# Designing a minibinder for a Paenibacillus DUF3969 family protein

Target sequence: MESKVMFKIILESVNGEQLDQVFEEGNVKYLQQNEDKFEMLGELSTCSYDVYSSKDMDMLILELVRLKEMPLDSNEIKHIEEIISLADKCKNIENIRLIITPF

Starting minibinder sequence: HERIPPSVEESHAKLERLAEAYDFTPEEQAIHEELTALAEQGIRDGTVDPAELADMIDGLARSAQAR

Co-folded model of the target and the binder:
């Protein structure tokens, strides 16, 4: 089992400086979704990483809000809310990026 | 939005970890053997697109994880 694989969500300046990071063991189980239900979360992979800009944040936030409607426990909900907080920062600051990585 | 693949060497290591983590069905085993051979080819001669390999490995990983 790949027991230590998790998504790290990183807020990074265009200069490569890491500004913030959130992660939670086991988050792949609920963050990685099916493509028929979620466009962006359905494309998340444990085999690649994704770089998002401010223009992507409206859709990402929408999908994360929808994800909270699933039967998740309180720690999973809190983690999703932390990700939404990072995405909101990325939406409002154009010189930063949001990276989702399994590595 | 930009998807960034790992190197072919990193993908080869991922394939090994998947085989250690899961009992593949016969179909999954055949795919694993094909992808391992492709990764080994890419390591030898650089003829393999890392993005395409990573996408195929993702399909195998998702199949095994769904069970």
């Amino acid at each position: 089992m790949e027991s230590k694989v998790m998504f790290k969500i990183i807020l990074e300046s265009v200069n490569g400086e890491q500004l913030d990071q959130v992660f939670e063991e086991g988050n792949v189980k609920y963050l990685q979704q099916n493509e028929d239900k979620f466009e962006m979360l359905g494309e998340l992979s444990t085999c690649s990483y994704d770089v998002y800009s401010s223009k992507d944040m409206d859709m990402l936030i929408l999908e994360l809000v929808r994800l909270k409607e699933m039967p998740l426990d309180s720690n999973e909900i809190k983690h999703i809310e932390e990700i939404i907080s990072l995405a909101d920062k990325c939406k409002n600051i154009e010189n930063i990026r949001l990276i989702i990585t399994p590595f | 939005h930009e998807r960034i693949p790992p190197s072919v060497e990193e993908s080869h290591a991922k394939l090994e970890r998947l085989a250690e983590a899961y009992d593949f069905t016969p179909e999954e085993q055949a795919i694993h053997e094909e992808l391992t051979a492709l990764a080994e080819q890419g390591i030898r001669d650089g003829t393999v697109d890392p993005a395409e390999l990573a996408d195929m490995i993702d399909g195998l990983a998702r199949s095994a994880q769904a069970r």

All structures and outcomes here are computational predictions, so real binding may differ.

## Variant 1: H1Y and P6I

With H1Y and P6I, on either side of the binder's short strand, the variant scores below the starting design. H1 hydrogen-bonds to target D50, packs against D50 and Y52, and makes a backbone hydrogen bond to target D56. Y1 loses both hydrogen bonds and rests against target M40 and Y52. I6 keeps proline's packing on target C47 and F103, adding Y49 and a backbone hydrogen bond with C47. The lost polar contacts at position 1 may outweigh these gains, though the two effects cannot be separated. The starting design remains the parent sequence, the running best on which each variant is built.

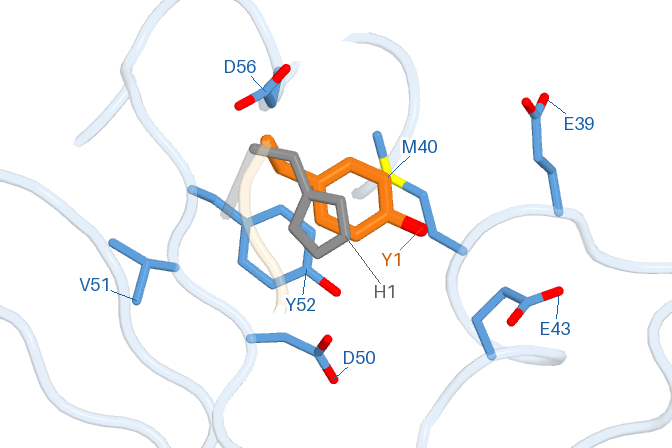
H1Y, with the old side chain in gray, the new one in orange and target residues, including M40, D50, Y52 and D56, in blue. The close-ups each come from a single predicted structure, whose polar contacts are dashed; the text goes by what most predictions agree on, which may be fewer bonds.

## Variant 2: Q29E

Q29E, in the binder's second helix, scores below the parent sequence. Neither side chain has a lasting contact with the target, so the contacts do not explain the drop. The added negative charge might be unfavorable within the binder or near this acidic target. Q29 stays.

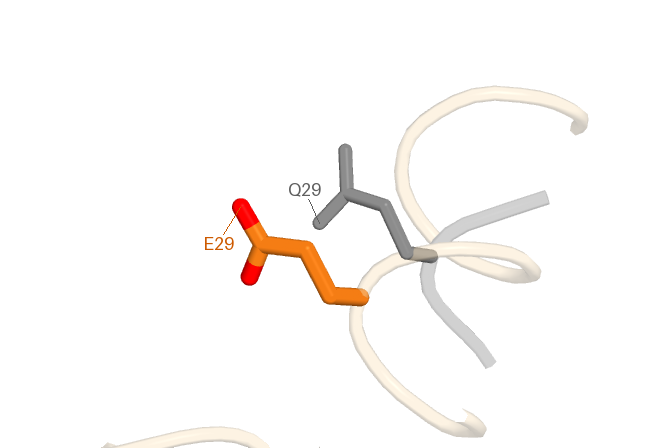
Q29E, with no target residue close enough to be drawn.

## Variant 3: L38A

Shortening a second-helix side chain with L38A gives a variant that scores above the parent sequence. Position 38 has no steady target contact before or after, but the first helix engages differently. Binder K14 gains a hydrogen bond to the backbone of target T46, binder A21 moves from target M1 to E2, and binder Y22 now packs on M1. Binder R62 loses its bond to the target Q33 backbone. The smaller residue may let the helices settle differently, an indirect effect. L38A is carried forward.

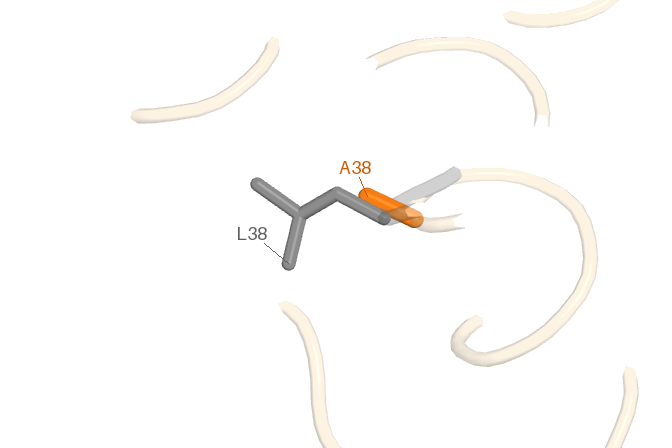
L38A, with no target residue near enough to show.

## Variant 4: K14I and A61F

Pairing K14I in the first helix with A61F in the third scores below the parent sequence. Binder K14 forms a salt bridge with target E2, hydrogen-bonds to T46 and packs against both and C47. Isoleucine cannot make those polar bonds and lies against target V5, P102 and F103 instead. F61 reaches target V5, V28 and T46, while the salt bridge from binder R17 to target E2 disappears. The new hydrophobic contacts apparently do not repay the polar losses, and neither substitution is kept.

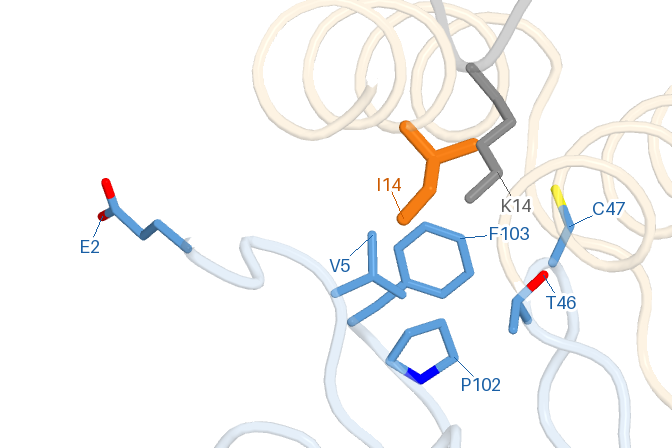
K14I among target E2, V5, T46, C47, P102 and F103.

## Variant 5: P6Q and R17Q

The variant carrying P6Q, just after the strand, and R17Q, in the first helix, scores above the parent sequence. Q6 still packs on target C47 and F103 and adds a backbone hydrogen bond with C47. Unlike proline, glutamine has a backbone NH to donate, which could extend the pairing of binder E2 and I4 with target V51 and Y49. Q17 gives up the salt bridge to target E2, while binder D58 gains a hydrogen bond to target Q32. P6Q looks the likelier source of the gain, but this variant alone cannot show that. Both substitutions enter the parent sequence.

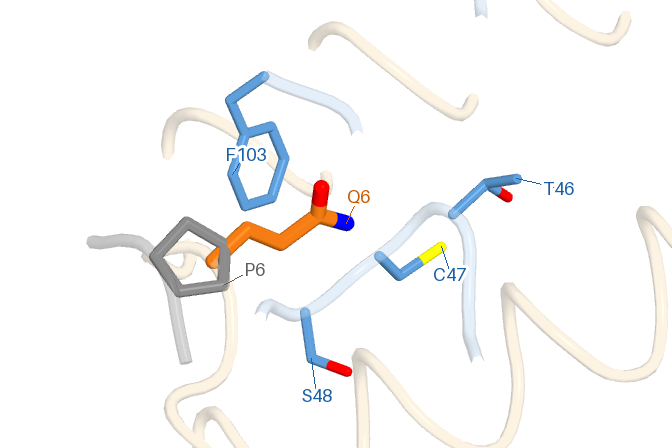
P6Q beside target T46, C47, S48 and F103.

## Variant 6: Y22I

Y22I, in the loop after the first helix, scores far below the parent sequence. Tyrosine packs against target M1, whereas isoleucine holds no steady target contact, and binder Q6 also loses its packing on target F103. A short, branched side chain probably lacks the reach and flat face that tyrosine offers methionine. Y22 is retained.

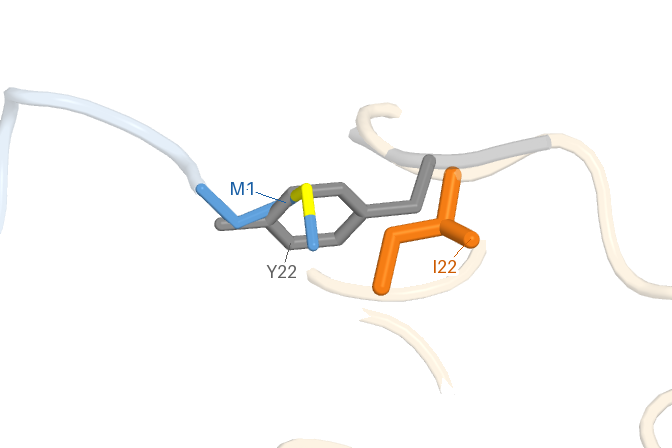
Y22I next to target M1.

## Variant 7: K14N

With K14N, the design scores well below the parent sequence. In this parent, the lysine's only steady contact is packing on target C47, and asparagine merely grazes T46 and C47. Binder D58 also loses its hydrogen bond to target Q32 and its packing on S45. Polarity alone seems insufficient at position 14, where lysine's length, and perhaps its charge, may matter. K14 stays.

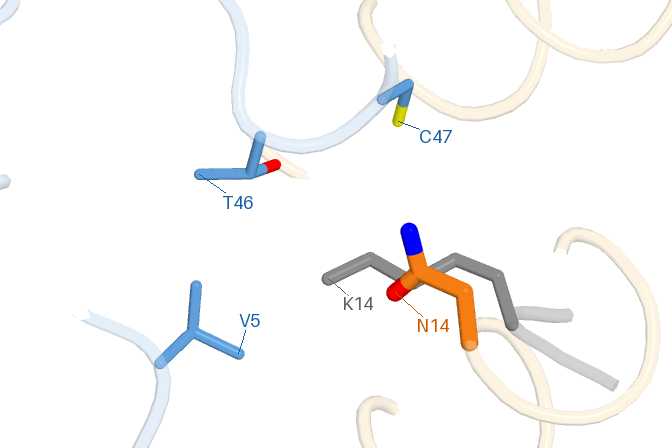
K14N near target V5, T46 and C47.

## Variant 8: Q17R

Returning arginine to the first helix with Q17R scores above the parent sequence. Where glutamine has no lasting contact, R17 forms a salt bridge with target E2, and binder K14 and A21 pack on that glutamate again. A long, positive side chain appears to suit this acidic spot. The variant becomes the parent sequence. It differs from variant 3 only by P6Q, so that substitution can now be credited with the earlier gain.

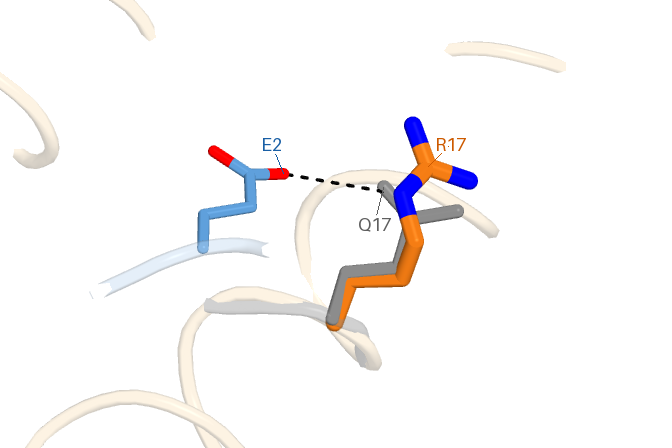
Q17R beside target E2.

## Variant 9: A61F

On its own, A61F scores about level with the parent sequence. Alanine has no steady target contact here, while phenylalanine extends from the third helix to target V28 and T46. Elsewhere, binder R3 loses its hydrogen bond to target S48. The ring seems to fit without a net benefit, so the parent sequence keeps A61.

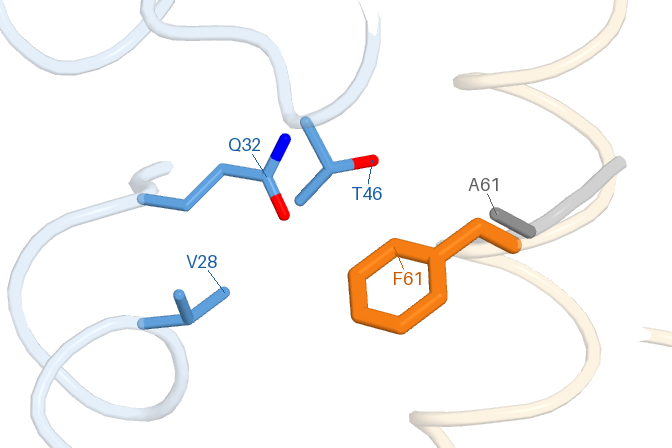
A61F with target V28, Q32 and T46.

## Variant 10: K14I and A54S

Together, K14I and A54S score far below the parent sequence. The model cannot place this binder on the target with confidence, so no new contacts can be assigned. In the parent, K14 bonds to target E2 and T46, and both K14 and the third helix's A54 pack on target C47. Changing two neighbors of that cysteine may undermine the site, though either could be responsible. Both substitutions are dropped.

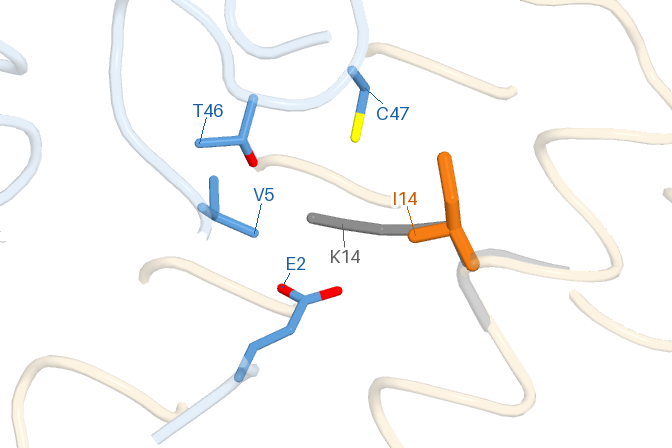
K14I near target E2, V5, T46 and C47, with the variant laid onto the parent's pose.

## Variant 11: Q6P and Y22F

Combining the loop substitutions Q6P and Y22F yields a variant that scores a long way below the parent sequence. Proline still packs on target C47 and F103 but forfeits the backbone hydrogen bond with C47, and binder D58 loses its contacts with target Q32 and S45. F22 keeps the packing on target M1. The missing backbone bond is a plausible cause, but a role for the tyrosine hydroxyl cannot be excluded. Q6 and Y22 remain.

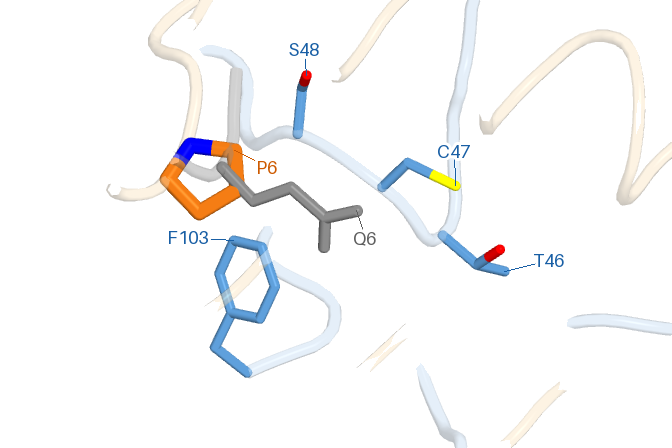
Q6P beside target T46, C47, S48 and F103.

## Variant 12: A30E and A61F

A30E with A61F scores much the same as the parent sequence. Position 30, in the second helix, has no regular target contact as either residue, and F61 again packs on target V28 and T46. Binder R3 trades its hydrogen bond to target S48 for a salt bridge with E43. Since A61F alone makes little difference, glutamate appears tolerated at position 30. The parent sequence is unchanged.

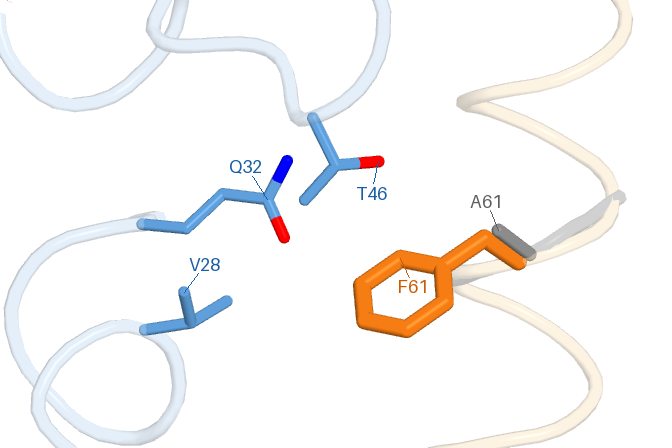
A61F near target V28, Q32 and T46.

## Variant 13: K14I and L18M

Two first-helix substitutions, K14I and L18M, score far below the parent sequence. The binder shifts on the target. I14 packs on target C47 and F103 without lysine's bonds to E2 and T46, and M18 reaches C47, whereas leucine only brushes target E2. Binder Q6 loses its backbone bond and its packing at C47 and F103. The hydrophobic pair may be displacing Q6 from this patch. Neither substitution is adopted.

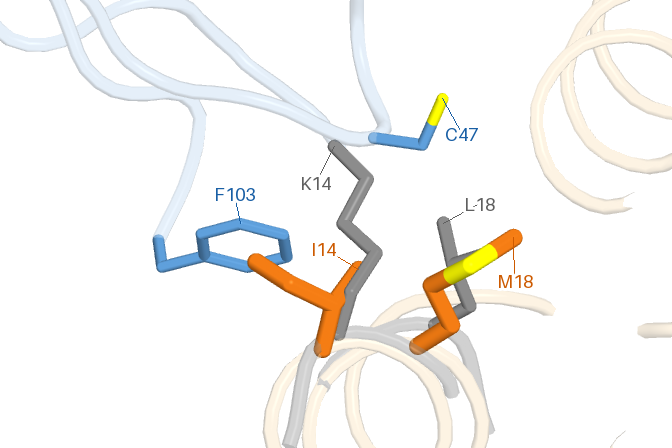
K14I and L18M with target C47 and F103, the old binder laid onto the new pose.

## Variant 14: L18V

L18V alone scores well below the parent sequence. Both residues only skim target E2, so their direct contacts do not account for the large drop. Binder R62 does lose a hydrogen bond to the backbone of target L44. Valine is smaller and less suited to helices than leucine, and may disturb how the binder's helices pack. L18 stays.

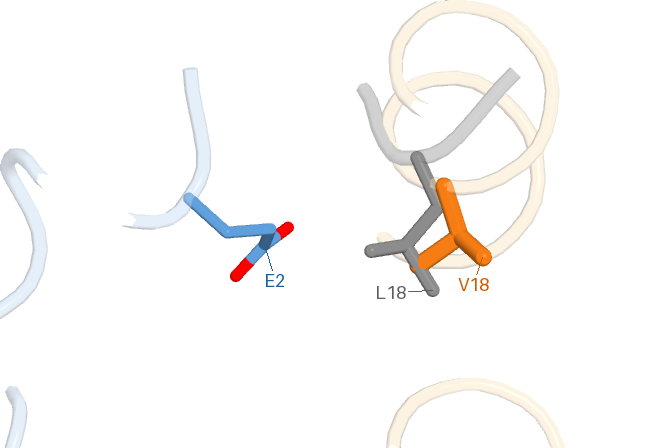
L18V near target E2.

## Variant 15: K14I and A61F

Applied to the current parent sequence, K14I with A61F scores far below it. This time the prediction gives no reliable placement of the binder. Because A61F alone is roughly neutral, the likely cause is the loss of K14 and its bonds to target E2 and T46. The pair is again set aside.

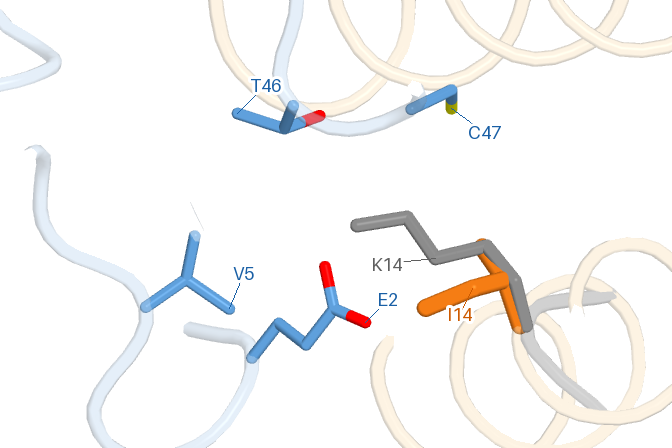
K14I with target E2, V5, T46 and C47, the variant overlaid on the parent's pose.

## Variant 16: R62L

Replacing a third-helix arginine, R62L scores far below the parent sequence. R62 packs on target Q32 and hydrogen-bonds to the backbone of Q33, G42 and L44. Its guanidinium group can donate to several carbonyl oxygens at once, while leucine's side chain can donate to none. The variant's position on the target becomes uncertain, suggesting that these bonds anchor the third helix. R62 is kept.

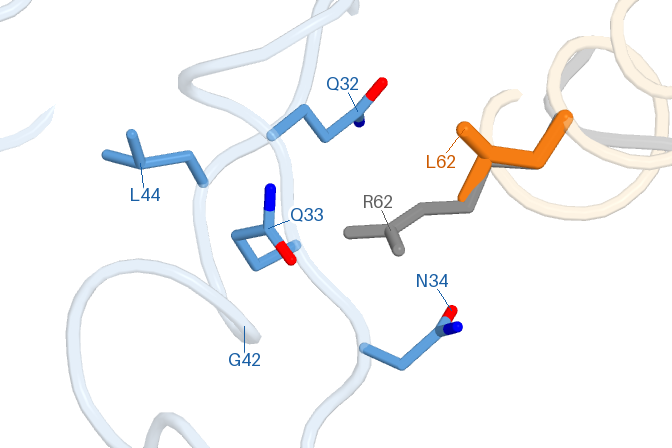
R62L near target Q32, Q33, N34, G42 and L44, with the variant laid onto the parent's pose.

## Variant 17: K14I

By itself, K14I scores far below the parent sequence, and the model settles on no trustworthy arrangement of the complex. This substitution is therefore enough to cause a drop like those of variants 10, 13 and 15. Together with K14N, it suggests that the site needs lysine's long chain to lie along target C47 and its charged tip to reach E2 and T46. The parent sequence keeps K14.

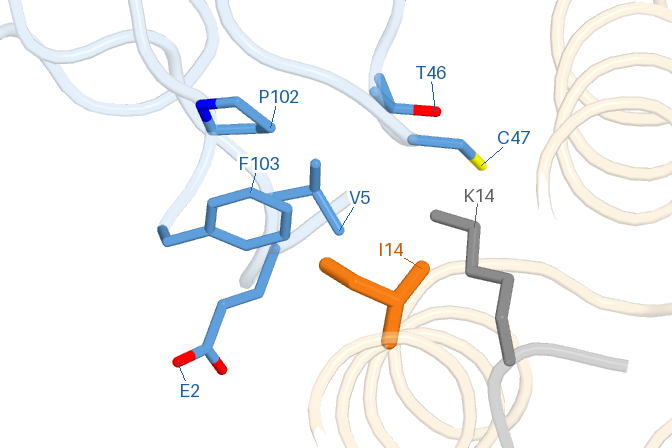
K14I among target E2, V5, T46, C47, P102 and F103.

## Variant 18: A54S

A54S alone scores well below the parent sequence. Alanine's methyl group packs on target C47, but serine hardly meets it. A hydroxyl is probably a poor match for this nonpolar contact, and serine also favors helices less than alanine does. A54 is retained.

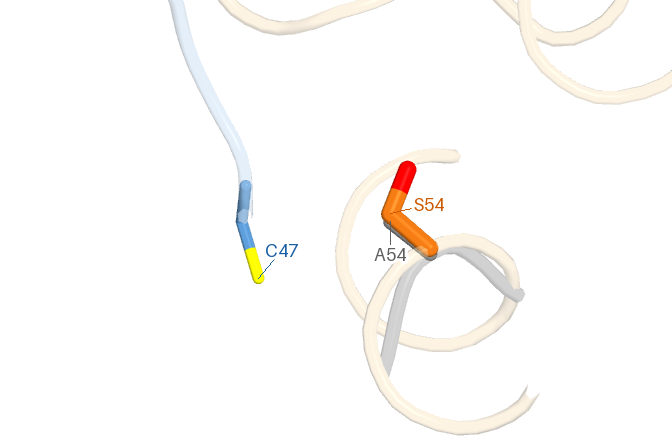
A54S beside target C47, with the old binder laid onto the new pose.

## The overall best design

Variant 8 is the best design. It carries P6Q and L38A, scores far above the starting design and has a confidently predicted interface.

Final sequence: HERIPQSVEESHAKLERLAEAYDFTPEEQAIHEELTAAAEQGIRDGTVDPAELADMIDGLARSAQAR

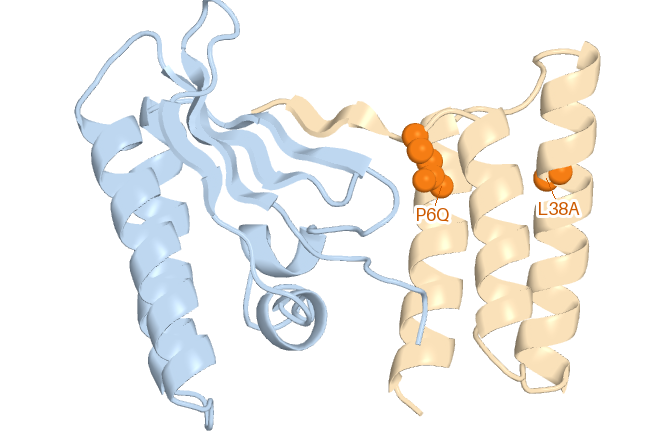
The final complex, with the target in pale blue, the binder in pale orange and the side chains that differ from the start as orange spheres.

## What this target wants from a binder

The predictions favor a short binder strand paired with the target's own, through backbone bonds from binder E2, I4 and Q6 to target V51, Y49 and C47. Glutamine is preferred to proline at position 6, probably for its backbone NH. Alongside, binder H1 and R3 supply hydrogen bonds to target D50 and S48, though neither is tested alone.

Around target C47, the model favors nonpolar packing from binder A54, I57 and the chain of K14. Long, positive side chains at binder positions 14 and 17 meet target E2, and Y22 covers target M1. On the third helix, R62 bonds to the backbone of target Q33, G42 and L44, while D58 hydrogen-bonds to Q32 and S45.

The predictions argue against isoleucine or asparagine at binder position 14, leucine at 62, serine at 54 and isoleucine at 22, and find no benefit in a bulky ring at 61. Positions with little or no target contact matter too: leucine is favored over valine at 18, glutamine over glutamate at 29 and alanine over leucine at 38.